# Side-chain swaps in a minibinder for a YHS domain protein

The target is a YHS domain-containing (seleno)protein from Sedimentitalea.

Target sequence: MMKMTPFPHLQLSWLATLCIGLIGAMSMAHADAPVFSADHGKAVDGYDVVTYFNSDTPLPGDPMHAVIWKGAVWQFVSRQNREQFEANPRAYAPQYGGYCAFGVSQGMVLETDPMLYRIEGGKLYLIHNKAVWSQWVEDMAGYIAEADTRWPTVLRDD

Starting binder: RRRGRKPVDLSNPSALRKKERAMRALEKLAASGKAEPSSVRFFVLLAENAESEEELDELRAWVRRRFFPDEPDSDD

In silico complex, binder last:
């Protein structure tokens, strides 16, 4: 017994749409967060992480002075800063992959504002926004201790 | 380049609805006792200072996944 399908092209279109939607939904629903936060592929929104340590204020890097490290593009204001990073990336890379330190202490992965930072014990910590900053500064040592217990497990989408 | 952003404009009815949905999830979380009160205050702070409708939706989704994983998502 043959079945007559009155709109075979529409059925094909629906099947293709369903498959595309399913693949996209599965990928987003089960993907772990990357080790480094990299909005549009750039770590720390393109800021030069060396300038947190050697300048009065963090500065945007120049794409002409860049390296790829741990899945992200790192930009620097100068060749010298790029070379300093290349020699010892973990000396300058932000803690918790550049995700919000307060967020990690609470089990949440949040992007950060490059201008909201603190260096504690020679380590760079970044924060999501000014509202979170106000809470962060009330007990940074406690929040760092809690974040250390959850990193890097917090990246897994449980 | 990312810059400091302002909280979402609640005169937009879509943004207001999404904030209300996020706040209802946080009220439920607070009543459930599944999170420390300080954690709930932090999540409320995120909702009050969300800079986009997407942040509100993501916060609600994250709270539901983390604390109510076995409950169906009703569009309250």

All structures and binding effects here are model predictions, not experimental findings.

## Arginine 65 to tryptophan

What is swapping arginine 65 to tryptophan likely to do to binding? Likely nothing, compared with the template, meaning the best design so far.

In the binder's third helix, Arg65 forms a salt bridge with the target's Asp157. Tryptophan gives up the charge and rests against that aspartate, while the binder's Arg1 pairs with target Asp39. The old bridge seems replaceable, and the starting design remains the template.

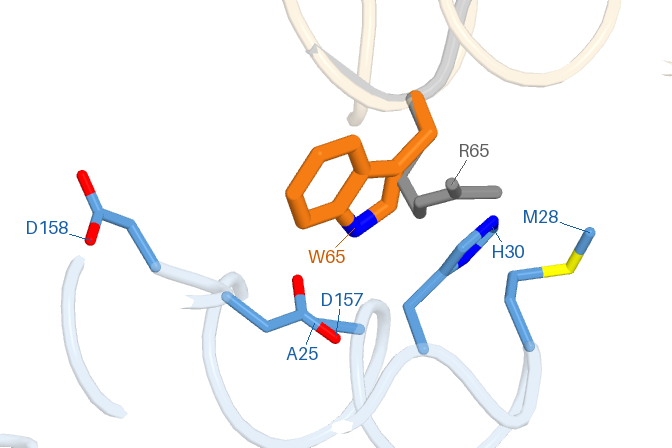
Arginine 65 to tryptophan near Asp157 and Asp158, with the old binder overlaid on the new placement: old side chain gray, new one orange, target residues blue. Dashes in these pictures mark polar contacts in a single prediction; some don't hold up in repeat predictions, and the text doesn't count them.

## Arginine 65 to phenylalanine

Does arginine 65 to phenylalanine improve, impair or maintain binding? It likely maintains it.

This ring also lies against the target's Asp157, and the binder's Arg2 gains a salt bridge to target Asp45. Again, position 65 appears not to need a positive charge. The template stays.

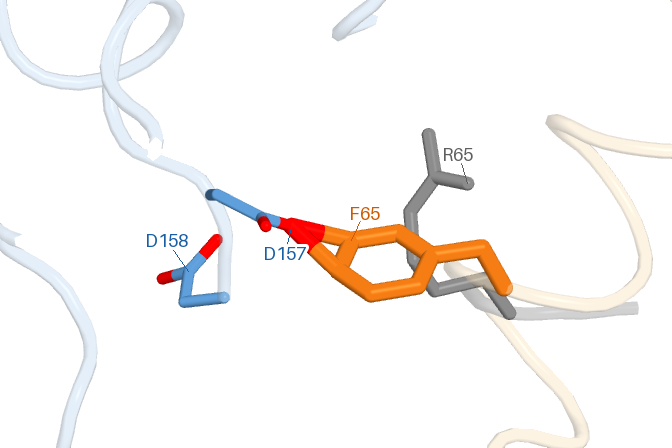
Arginine 65 to phenylalanine, beside the target's Asp157 and Asp158.

## Glycine 4 to arginine, leucine 45 to isoleucine

Is glycine 4 to arginine with leucine 45 to isoleucine a gain or a loss? Seemingly neither: the prediction is a wash.

Gly4, in the binder's opening loop, grazes the target's Asp113, but arginine finds no lasting partner. In the second helix, Ile45 keeps leucine's contact with target Ala131. The binder shifts, gaining a backbone hydrogen bond between its Ser38 and target Gln135 and losing the Arg65 bridge. These changes may offset each other, and neither swap is kept.

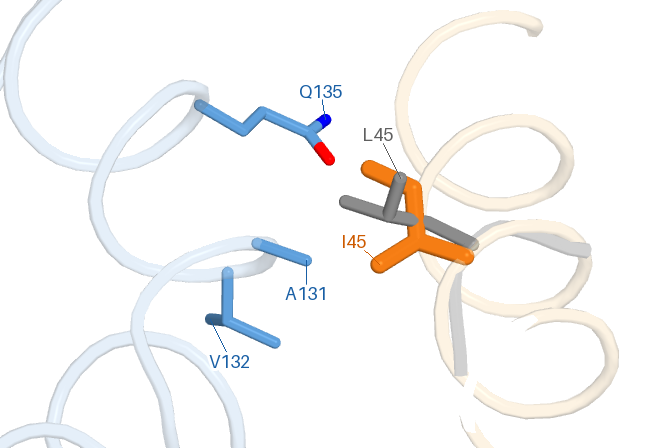
Leucine 45 to isoleucine, with the target's Ala131, Val132 and Gln135.

## Glycine 4 to asparagine, phenylalanine 42 to leucine

Does glycine 4 to asparagine with phenylalanine 42 to leucine weaken or strengthen the grip? Neither: the predicted grip is essentially unchanged.

Asn4 makes no persistent contact. Phe42, in the second helix, nestles against the target's Phe102, Gly103, Gln106 and Val132, and leucine trades Gly103 for Leu110. As the binder moves, its Ser38 and Ser39 form new hydrogen bonds with target Gln106, while its Asn49 leaves target Ala131. The new bonds may compensate for the missing ring. The template is unchanged.

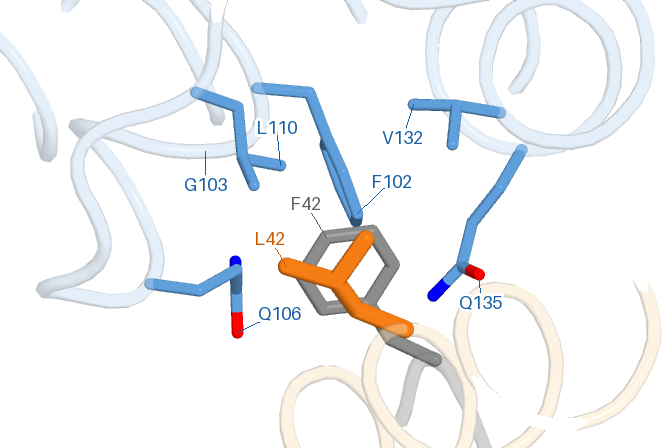
Phenylalanine 42 to leucine, among the target's Phe102, Gly103, Gln106, Leu110 and Val132.

## Valine 44 to threonine, arginine 65 to proline

What follows for predicted binding from valine 44 to threonine with arginine 65 to proline? Improvement.

Neither new residue holds on to the target, and the bridge to target Asp157 disappears. The gains lie along the second helix: the binder's Ser38 makes a backbone hydrogen bond with target Gln135, and its Arg41 leans on Gln135 and forms a salt bridge with Glu138. The swaps may help seat this helix, though neither can be credited alone. Both enter the template.

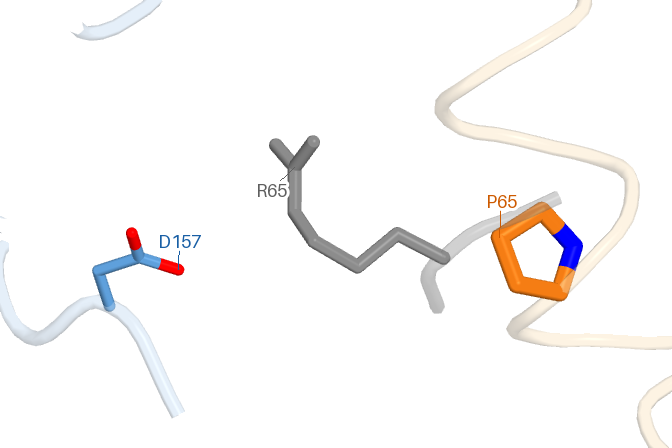
Arginine 65 to proline, near the target's Asp157.

## Glutamate 55 to glycine, glutamate 58 to proline

Does glutamate 55 to glycine with glutamate 58 to proline give stronger binding than the template? No, predicted binding is far weaker, with no reliable placement on the target.

Neither glutamate has a steady target partner, but both sit in the third helix. Glycine loosens helices and proline interrupts their backbone hydrogen bonds, so damage to the binder's fold is plausible. Both swaps are dropped.

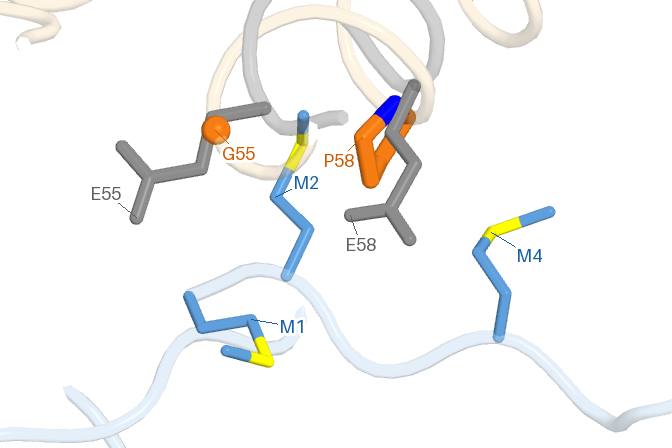
Glutamate 55 to glycine and glutamate 58 to proline, overlaid on the template's placement near the target's Met1, Met2 and Met4.

## Serine 39 to glutamine

What is serine 39 to glutamine likely to do to binding? Likely diminish it.

Ser39, in the second helix, hydrogen-bonds to the target's Gln106. The longer glutamine bonds to that residue's backbone, and the binder shifts. Its Ser38 picks up target Gln106 and its Leu45 reaches Val132, but the links from Ser38 and Arg41 to target Gln135 and Glu138 are lost. A short side chain seems to let the helix engage both sites, so serine stays.

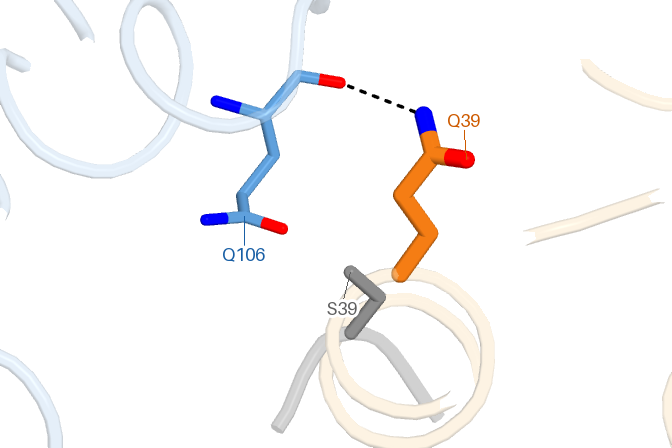
Serine 39 to glutamine, beside the target's Gln106.

## Leucine 45 to proline, glutamate 55 to arginine

Does leucine 45 to proline with glutamate 55 to arginine improve, impair or maintain binding? It likely impairs it severely, and the complex becomes uncertain.

Leu45 lies against the target's Ala131, and proline could distort the binder's main contact helix there. Position 55 has no regular target contact, although reversing its charge may also matter. The effects cannot be separated, and both swaps are discarded.

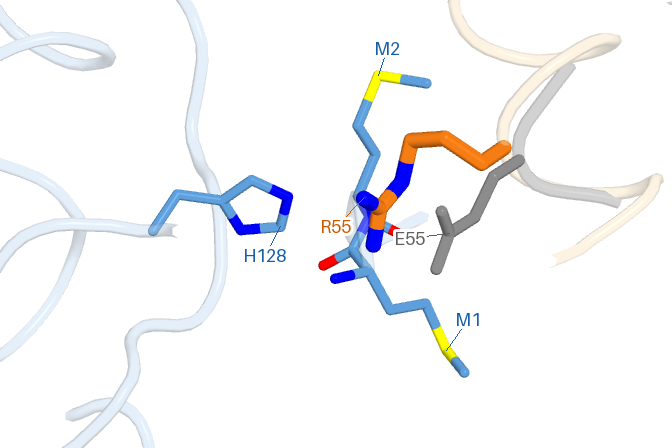
Glutamate 55 to arginine, overlaid on the template's placement near the target's Met1, Met2 and His128.

## Phenylalanine 42 to leucine, leucine 59 to asparagine

Is phenylalanine 42 to leucine with leucine 59 to asparagine a gain or a loss? Seemingly a large loss, with no dependable binding arrangement predicted.

In this template, Phe42 spans the target's Phe102, Gly103, Gln106, Met108, Leu110 and Val132, with a backbone hydrogen bond to Gln135. Leu59, in the third helix, only brushes target Met108. Shrinking the ring could cost interface packing, while a polar residue at 59 could unsettle the binder's own interior. Neither is kept.

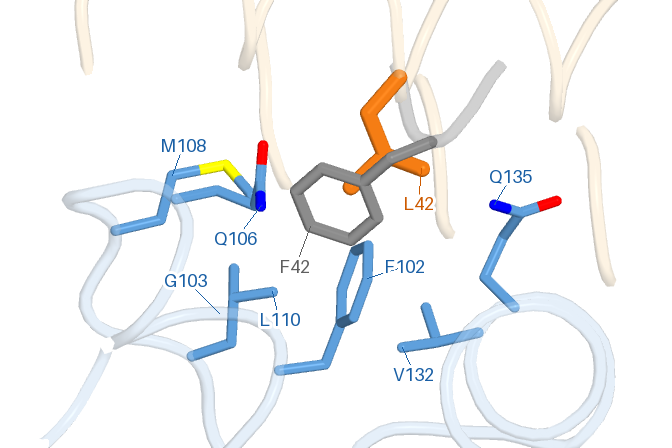
Phenylalanine 42 to leucine, with the target's Phe102, Gln106, Met108, Leu110 and Val132.

## Lysine 19 to phenylalanine

Does lysine 19 to phenylalanine weaken or strengthen the grip? It is predicted to strengthen it.

Neither side chain at this first-helix position stays in touch with the target, so the contacts offer no explanation. The ring might improve packing within the binder. Phe19 joins the template.

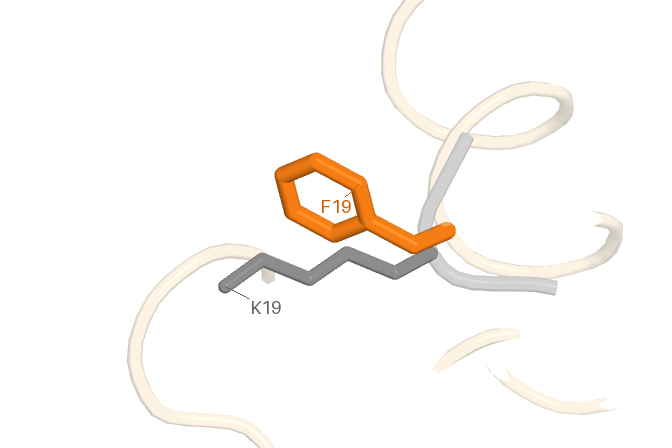
Lysine 19 to phenylalanine, with no target residue close enough to draw.

## Arginine 3 to lysine, leucine 46 to alanine

How does predicted binding respond to arginine 3 to lysine with leucine 46 to alanine? With a steep decline, leaving the binder's position unresolved.

Arg3, in the opening loop, lies against the target's His128 and hydrogen-bonds to it. Lysine keeps the charge but lacks the flat guanidinium group. Leu46, in the second helix, covers target Met108 and Leu110, which alanine is probably too short to do. Either swap could contribute, and both are dropped.

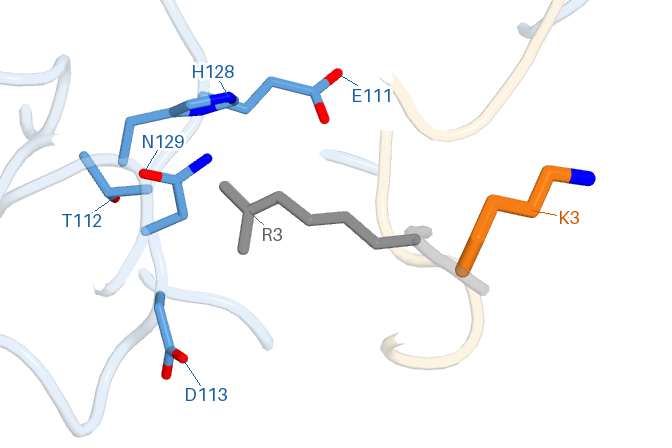
Arginine 3 to lysine, overlaid on the template's placement near the target's Glu111, Asp113 and His128.

## Leucine 45 to isoleucine

Does leucine 45 to isoleucine, by itself, give stronger binding than the template? No, predicted binding weakens.

Isoleucine keeps the contact with the target's Ala131 and adds Val132, so lost contacts are not the explanation. Branching near the backbone may suit this helix less well. Any such cost depends on context, since the earlier variant with Ile45 and Arg4 holds level. Leucine stays.

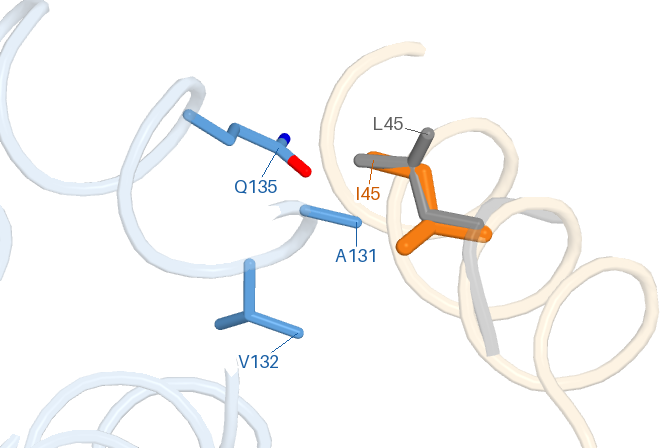
Leucine 45 to isoleucine, facing the target's Ala131, Val132 and Gln135.

## Leucine 59 to phenylalanine

What is leucine 59 to phenylalanine likely to do to binding? Likely diminish it greatly.

Both side chains only skim the target's Met108, which does not account for the drop. Together with the Asn59 variant, this suggests that the binder's own packing needs leucine's shape as well as its hydrophobicity. The template keeps Leu59.

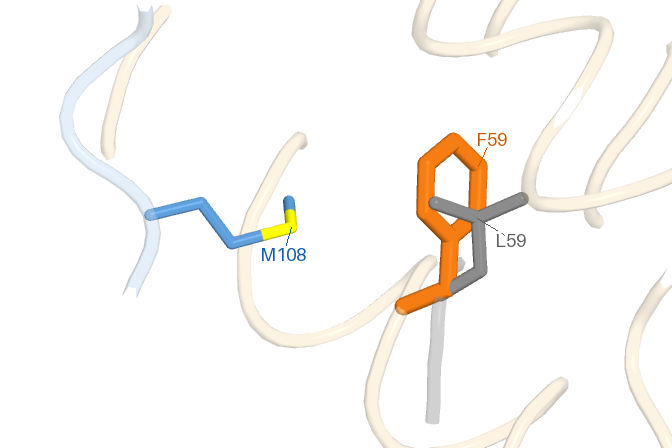
Leucine 59 to phenylalanine, near the target's Met108.

## Asparagine 12 to lysine, leucine 45 to isoleucine

Does asparagine 12 to lysine with leucine 45 to isoleucine improve, impair or maintain binding? It likely impairs it.

Loop position 12 has no settled target contact before or after, and Ile45 again meets the target's Ala131 and Val132. Isoleucine alone is a setback on this template, so it could explain the result, with no evident rescue from lysine. Neither is adopted.

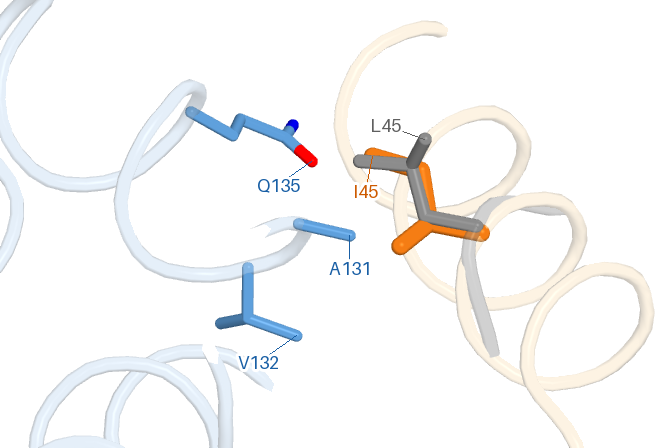
Leucine 45 to isoleucine in the Lys12 variant, with the target's Ala131, Val132 and Gln135.

## Arginine 1 to isoleucine

Is arginine 1 to isoleucine a gain or a loss? Seemingly neither, as predicted binding stays about level.

Here Arg1 forms salt bridges with the target's Asp39 and Asp45 and a hydrogen bond with His40. Isoleucine gives these up and, with the binder repositioned, just grazes target Asp113. Contacts from a presumably mobile chain end may be worth little. The template is retained.

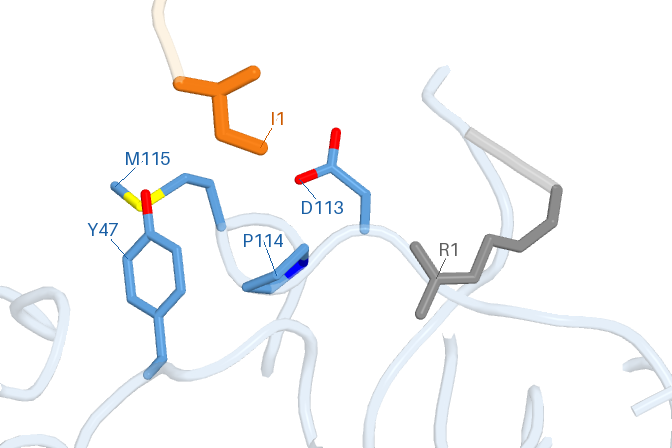
Arginine 1 to isoleucine near the target's Tyr47, Asp113, Pro114 and Met115, with the old binder overlaid on the new placement.

## Glutamate 58 to glutamine

Does glutamate 58 to glutamine weaken or strengthen the grip? The expected grip is stronger.

Neither residue engages the target steadily, but the binder resettles. Its Leu45 and Leu46 reach target Val132 and its Arg1 pairs with Glu111, while its Phe42 leaves target Met108 and Leu110. Unlike proline, glutamine suits a helix, and removing a negative charge may ease the approach to an acidic target. Gln58 enters the template.

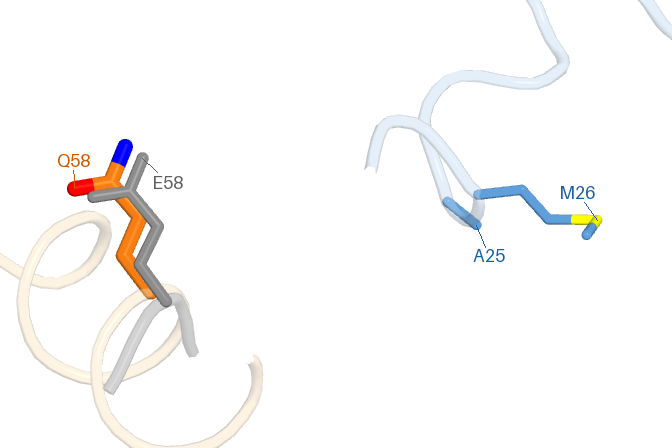
Glutamate 58 to glutamine, with the target's Ala25 and Met26.

## Arginine 41 to lysine

What consequence is predicted for binding with arginine 41 to lysine? Essentially none.

Lysine preserves both the contact with the target's Gln135 and the salt bridge with Glu138, although a shift takes the binder's Leu45 off target Ala131. Either long, positive side chain seems adequate. Arg41 remains in the template.

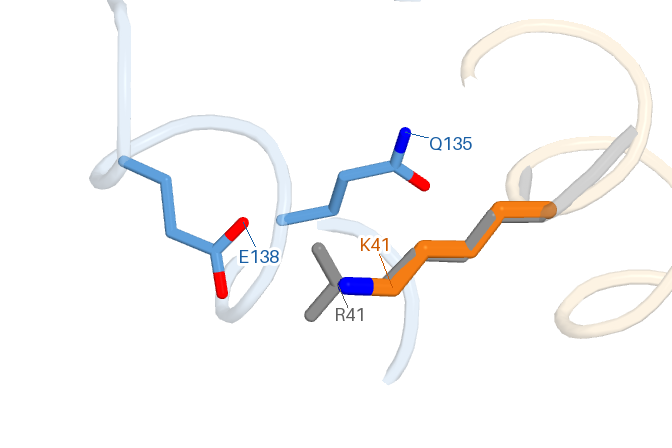
Arginine 41 to lysine, beside the target's Gln135 and Glu138.

## Phenylalanine 42 to leucine

Does phenylalanine 42 to leucine, by itself, give stronger binding than the template? No, predicted binding weakens sharply.

Leucine reaches the target's Met108 and Leu110 but loses Gly103 and the backbone bond to Gln135. The binder shifts, its Ser38 and Arg41 lose their contacts with Gln135, and its Arg1 parts from target Glu111. The ring apparently positions the helix for the Gln135 contacts. The starting design lacks them, which may be why it tolerates Leu42 alongside Asn4. Phenylalanine stays.

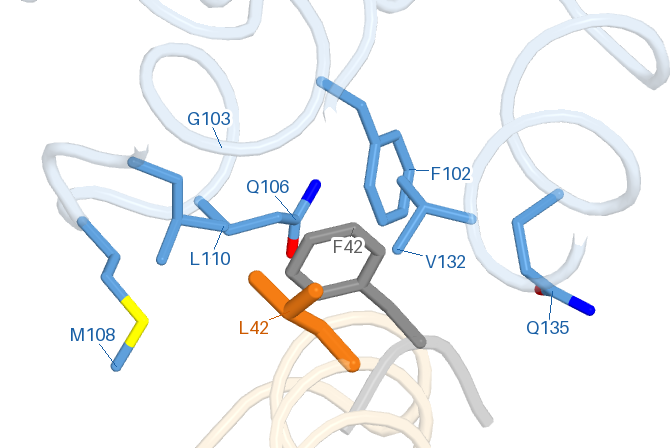
Phenylalanine 42 to leucine, with the target's Phe102, Gly103, Met108, Leu110 and Gln135.

## Arginine 41 to tryptophan, asparagine 49 to arginine

What are arginine 41 to tryptophan and asparagine 49 to arginine together likely to do to binding? Likely diminish it drastically, leaving no credible model of the complex.

Unlike lysine, tryptophan cannot form a salt bridge with the target's Glu138. Farther along the second helix, arginine may crowd the spot where Asn49 meets target Ala131. The blame cannot be divided, and neither swap is kept.

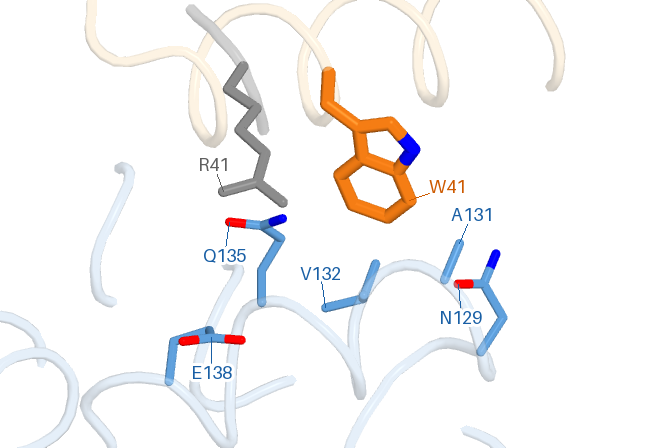
Arginine 41 to tryptophan, near the target's Val132, Gln135 and Glu138.

## What the predictions favor

The best design carries lysine 19 to phenylalanine, valine 44 to threonine, glutamate 58 to glutamine and arginine 65 to proline. It is predicted to bind far better than the start, with a confidently modelled interface, yet none of these residues contacts the target steadily.

Final binder: RRRGRKPVDLSNPSALRKFERAMRALEKLAASGKAEPSSVRFFTLLAENAESEEELDQLRAWVRPRFFPDEPDSDD

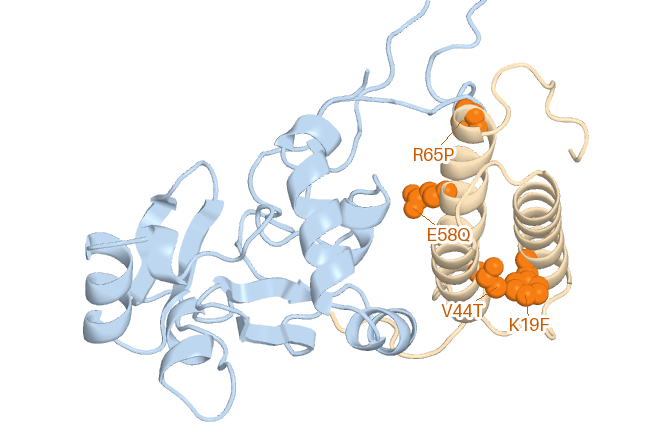
The final complex, with the target pale blue, the binder pale orange and side chains that differ from the start as orange spheres.

The predictions favor a hydrophobic face centred on the binder's second helix. Its aromatic Phe42 sits against target Phe102, Gly103, Gln106 and Val132. Leucines at 45 and 46 cover target Ala131, Val132, Met108 and Leu110. The binder's Phe43 and Trp62 also meet target Met108, though neither is varied here.

Around this face, the favored pattern is a short serine at 39 for target Gln106, backbone hydrogen bonds at 38 and 42 for Gln135, and arginine or lysine at 41 for Glu138. The binder's opening arginines reach target Glu111 and Asp113, but Arg1 appears dispensable in the template where it is swapped.

The predictions argue against shrinking Phe42, lengthening Ser39, putting isoleucine at 45 or replacing Leu59. Paired swaps add less certain warnings against alanine at 46, tryptophan at 41, arginine at 49, and helix breakers at 45, 55 or 58, although proline is accommodated at 65. They favor preserving the contact face while adjusting the residues that support it.